Interviewer: What is the target, and where does the binder sit?

Designer: It is probable enoyl-CoA hydratase 1 from Alphaproteobacteria. The site is largely helical, with adjoining strands and loops, and the binder is an antibody Fv. Every structure and binding outcome here is predicted, not measured.

Interviewer: The target sequence is: MKRLPNTPPRLLFPDQLPALAGTELGRSAWHEIPQALIDDFAAINGDDQWIHVDTARADRERGGTIAHAFLVLSLMSAMTREIARYQGISHGFNYGFDQLRFTSPVPCGARIRLIETLASVERRQAGLLVRRNCVVEVENQERPAVVCDWLILLVTAA

The starting heavy and light chains, each numbered sequentially, are: VH: QVQLVQSGAEVKKPGASVKVSCKASGYTSTSYYLNWMRQAPGQGLEWMGWIFNFLRLTTYADKFQGRVTFTLDTSISTAYMELSRLRSDDTAVYYCARLHDNSPKSKDYWGQGTLVTVSS VL: DVVMTQSPLSLPVTLGQPASISCRSSQSVVFRNGNSRLHWYLQKPGQSPQLLIYLASNRDSGVPDRFSGSGSGTDFTLKISRVEAEDVGVYYCMQYLALPYTFGQGTKLEIK

How would you label heavy F54T, in CDR-H2: beneficial, detrimental or neutral?

Designer: Strongly detrimental in the prediction. Heavy F54 rests against target H31, L75 and M79. With threonine the antibody has no reliable placement, probably because this short, polar side chain cannot cover that largely hydrophobic patch.

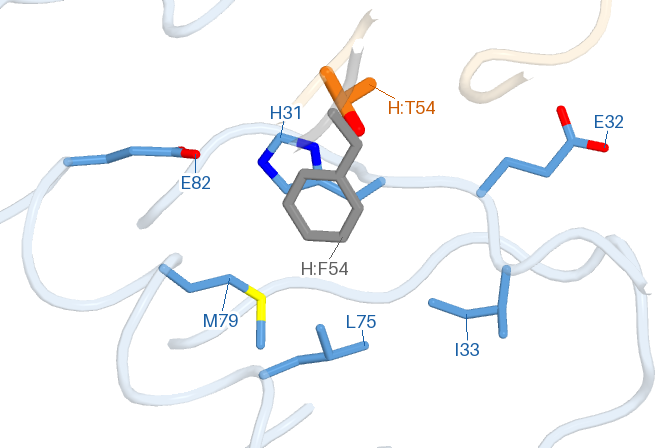
Heavy F54T is overlaid on the earlier pose, with the old side chain gray, the new one orange, and target residues including H31, L75 and M79 blue. Only one of the repeated predictions is pictured each time, with dashes for its possible hydrogen bonds; a bond that most other predictions lack is treated as absent in the text.

Interviewer: How do you classify the effect of heavy F52Y/D101M on affinity?

Designer: Predicted to be very detrimental. Heavy F52, in CDR-H2, contacts target P34 and L37, while heavy D101, in CDR-H3, hydrogen-bonds to the backbone of target Q35. Tyrosine adds a hydroxyl at a nonpolar contact, and methionine removes the carboxylate. Either could hurt, but the pose is uncertain and neither is tested alone.

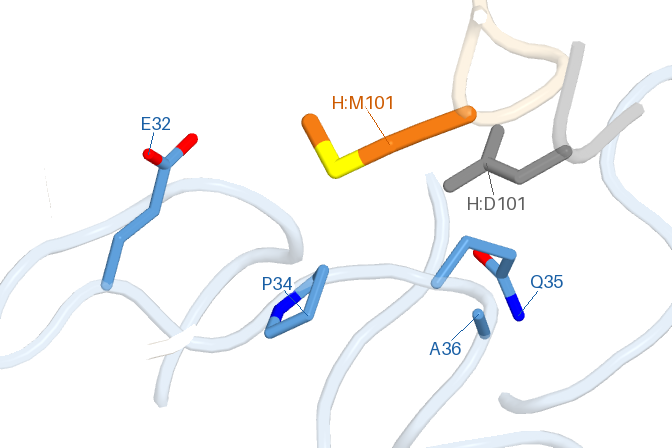
Heavy D101M is shown with target P34, Q35 and A36.

Interviewer: If heavy S31H/light R32I were the only difference from the start, would binding stay the same?

Designer: No, it is expected to fall sharply. Heavy S31, in CDR-H1, hydrogen-bonds to the backbone of target E32, and light R32, in CDR-L1, forms a salt bridge with target D48. Histidine is bulkier than serine, and isoleucine has no charge. No dependable pose emerges, and the blame cannot be divided.

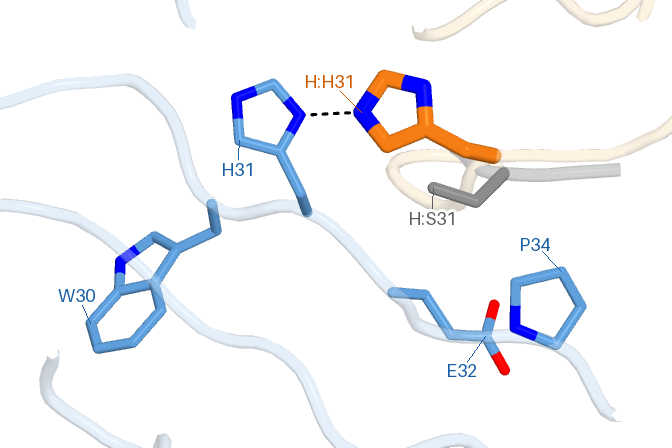
Heavy S31H is shown with target H31, E32 and P34.

Interviewer: True or false: the heavy F52I/light N33I design binds about as well as the start.

Designer: False; it is predicted to bind worse. Heavy F52 gives up the ring lying against target P34 and L37. Light N33, in CDR-L1, hydrogen-bonds to the backbone of target V53, which an isoleucine side chain cannot do. Either loss may matter, and the new contacts are unresolved.

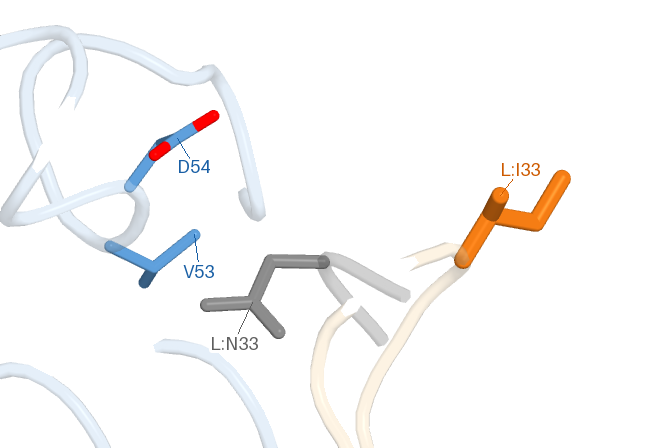
Light N33I is overlaid on the earlier pose beside target V53 and D54.

Interviewer: Which label fits heavy S31V alone?

Designer: Detrimental, by a large computed margin. Valine replaces the serine hydroxyl with a branched, nonpolar group, and the complex becomes uncertain. I infer that a small hydrogen-bonding side chain suits the backbone of target E32.

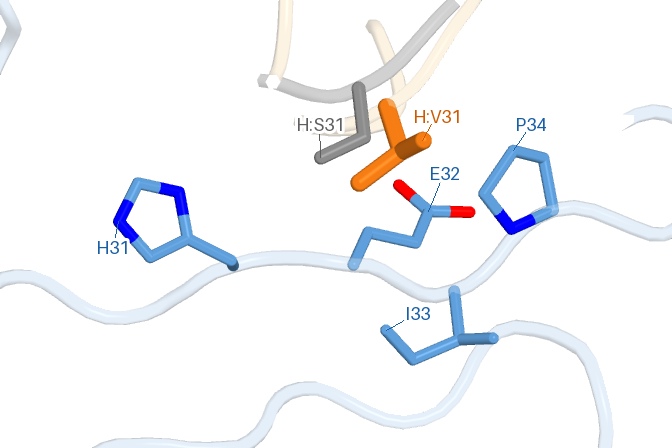
Heavy S31V is overlaid on the earlier pose near target H31, E32 and P34.

Interviewer: Is heavy T30V, next door, enhancing, neutral or detrimental?

Designer: Detrimental to predicted affinity. Heavy T30 only grazes target W30, H31 and E32, and the valine design cannot be placed with confidence. The side chains are similar in shape, so the hydroxyl may matter, but these faint contacts do not explain the drop.

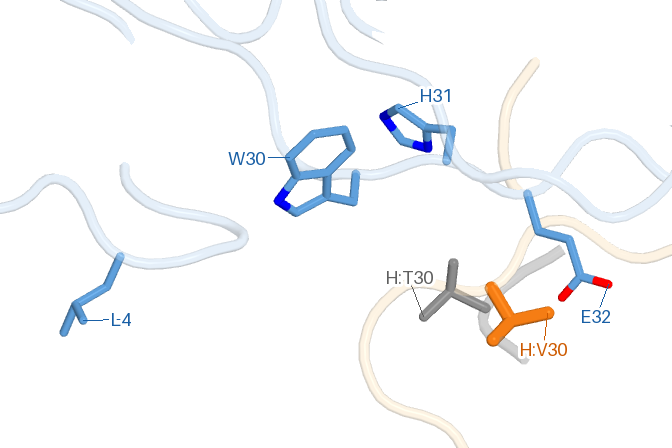
Heavy T30V is shown with target W30, H31 and E32.

Interviewer: With only heavy F54L, would binding hold level?

Designer: No, modelled binding drops steeply. Leucine is still hydrophobic, yet yields no trustworthy pose. The patch at target H31, L75 and M79 seems to need the reach or flat face of a ring.

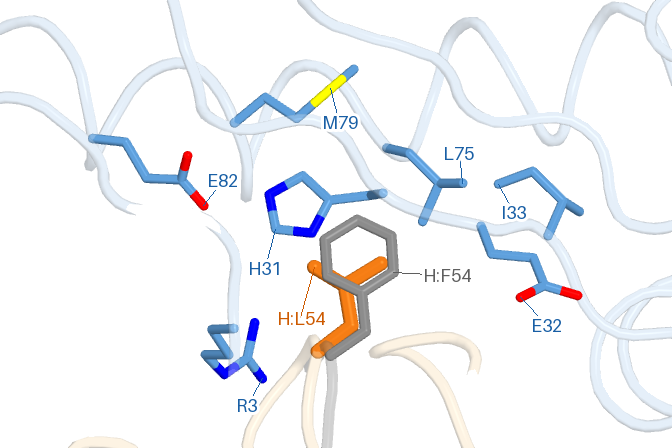
Heavy F54L is shown with target H31, L75 and M79.

Interviewer: Suppose I claim that heavy F54Q and the start bind about equally.

Designer: False; the prediction is far worse. Glutamine offers length, but brings a polar amide to that same patch, and the placement is again unreliable. Threonine, leucine and glutamine all lack the aromatic ring, the likely common cause. The start remains the best design so far.

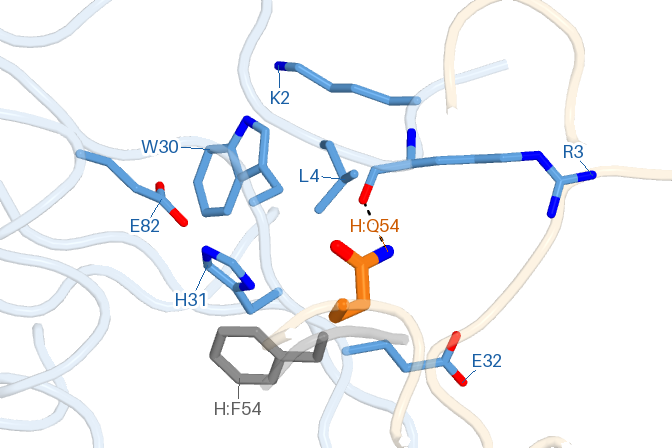
Heavy F54Q is shown with target R3, H31 and E82.

Interviewer: What label does light N35Y, in CDR-L1, get?

Designer: Beneficial, according to the prediction. The asparagine has no consistent target contact, whereas tyrosine lies against target D54 and hydrogen-bonds to it, and the pose shifts. Its longer, hydroxyl-tipped side chain plausibly spans a gap. This becomes the best design so far.

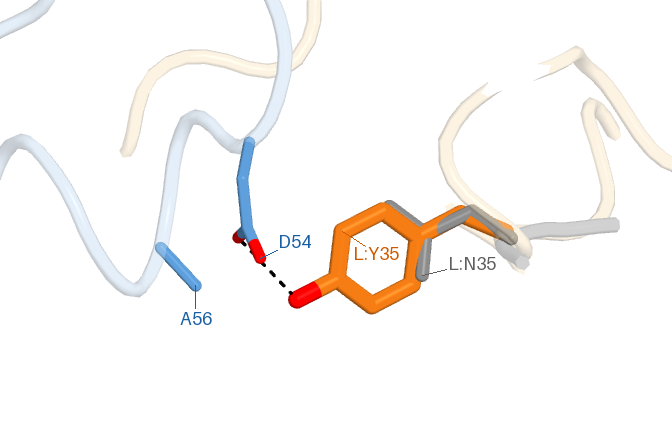
Light N35Y is shown with target D54 and A56.

Interviewer: On that background, how do you classify heavy S103E, in CDR-H3?

Designer: Detrimental to computed affinity. Serine just brushes target T55. Glutamate contacts target Q35 but sits close to the negative charge of target D59. The pose shifts and heavy D101 gains contact with target A36, yet repulsion may outweigh that. Serine stays.

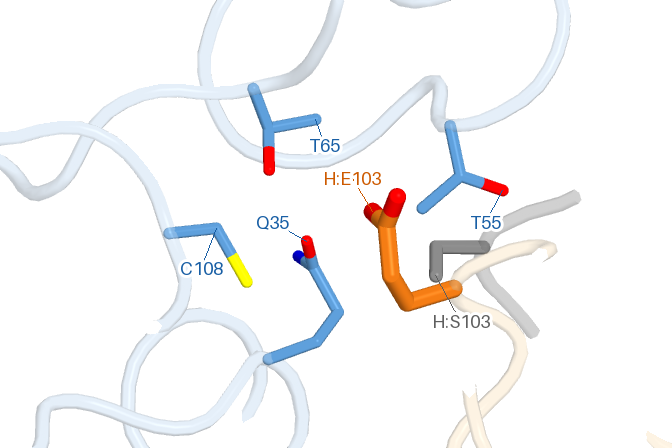
Heavy S103E is shown with target Q35 and T55.

Interviewer: If heavy N102G were the only change to the best design so far, would binding be the same?

Designer: No, it is predicted to increase. This position hydrogen-bonds to target T55 through its own backbone, so glycine keeps the bond. Heavy D101 now touches target A36 and hydrogen-bonds to its backbone, and heavy S103 meets target Q35, although light F31 loses contact with target V53. Glycine's flexibility may let CDR-H3 settle closer. It is carried forward with light N35Y.

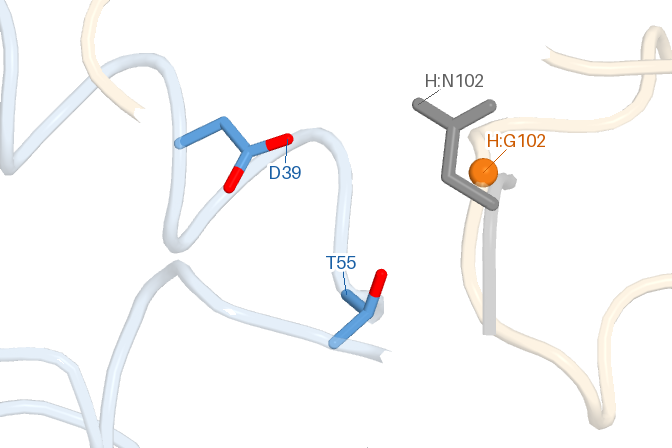
Heavy N102G is shown with target D39 and T55.

Interviewer: True or false: adding light R37K, in CDR-L1, leaves binding about equal.

Designer: True, as modelled. Arginine and lysine both form a salt bridge with target D39, suggesting that positive charge is what counts. Light F31 regains contact with target V53 without clear benefit, and arginine is retained.

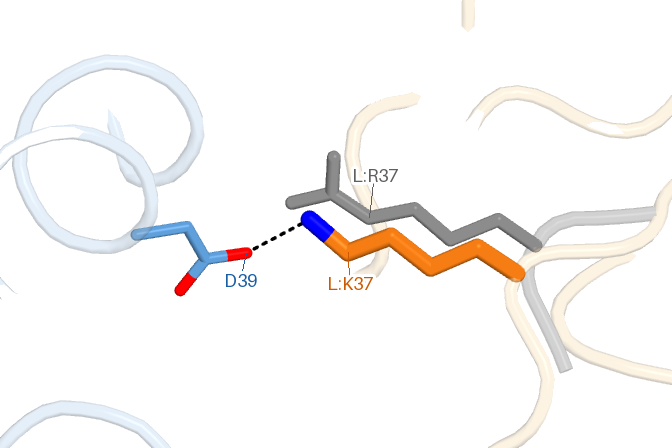
Light R37K is shown with target D39.

Interviewer: Beneficial, detrimental or neutral: heavy S29M/T58V?

Designer: Beneficial in the prediction. Heavy S29, in CDR-H1, hydrogen-bonds to target E32, while methionine makes no lasting contact. Instead, heavy T28 settles against that glutamate, with backbone and side-chain hydrogen bonds. Heavy position 58, in CDR-H2, has no stable target contact before or after. A loop adjustment may explain the gain, but neither substitution can be credited alone. Both are kept.

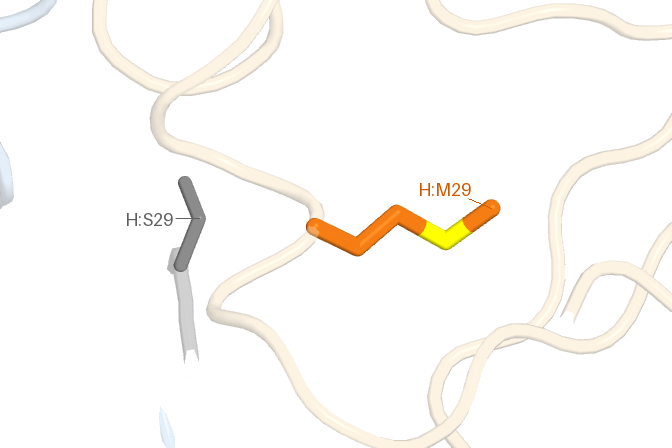
Heavy S29M is shown with the old binder overlaid on the new pose and no target residue near enough to draw.

Interviewer: How do you classify heavy N53M, in CDR-H2, against that design?

Designer: Neutral for predicted affinity. Neither side chain engages the target steadily. Heavy R56 is no longer close to the similarly charged target R81, but that brings no evident gain, so asparagine stays.

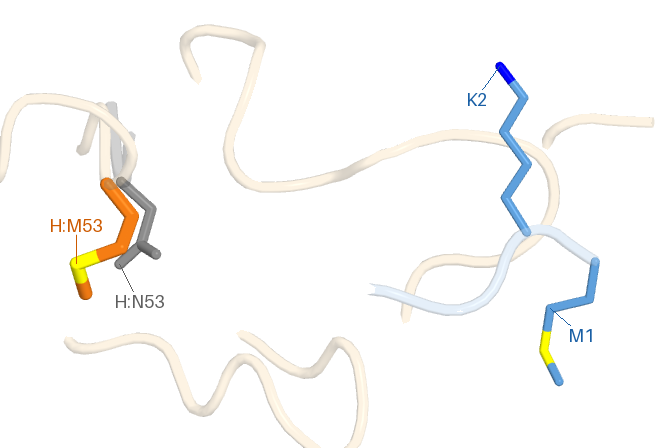
Heavy N53M is shown with target M1 and K2.

Interviewer: Which design ranks highest overall?

Designer: The one combining light N35Y with heavy S29M/T58V/N102G. Its predicted binding is far better than the start's, and its interface is modelled with confidence.

Its sequences are: VH: QVQLVQSGAEVKKPGASVKVSCKASGYTMTSYYLNWMRQAPGQGLEWMGWIFNFLRLVTYADKFQGRVTFTLDTSISTAYMELSRLRSDDTAVYYCARLHDGSPKSKDYWGQGTLVTVSS VL: DVVMTQSPLSLPVTLGQPASISCRSSQSVVFRNGYSRLHWYLQKPGQSPQLLIYLASNRDSGVPDRFSGSGSGTDFTLKISRVEAEDVGVYYCMQYLALPYTFGQGTKLEIK

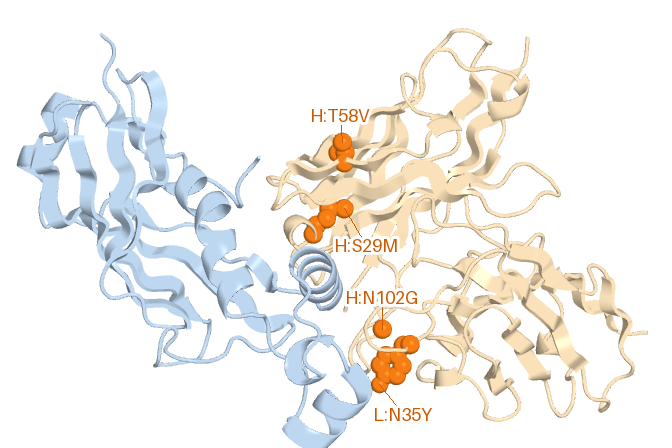
The whole final complex shows the target in pale blue, the binder in pale orange, and side chains that differ from the start as orange spheres.

Interviewer: So what does this target want from a binder?

Designer: The predictions favor hydrophobic contacts from CDR-H2: the ring of heavy F54 against target H31, L75, A78 and M79, supported by heavy L55 on target L75 and heavy F52 on target L37.

They also favor partners for the target's acidic residues. Positive side chains at light 32 and 37 pair with target D48 and D39, and heavy K105 pairs with target D59. Tyrosines at light 35 and heavy 33 hydrogen-bond to target D54 and D40, while the hydroxyl-bearing heavy T28, S31 and Y32 engage target E32. In CDR-H3, glycine is preferred at heavy 102, beside heavy D101 and its bonds to the target backbone.

They argue against replacing the ring at heavy 54 with a smaller or polar side chain, putting valine at heavy 30 or 31, and bringing negative charge near target D59.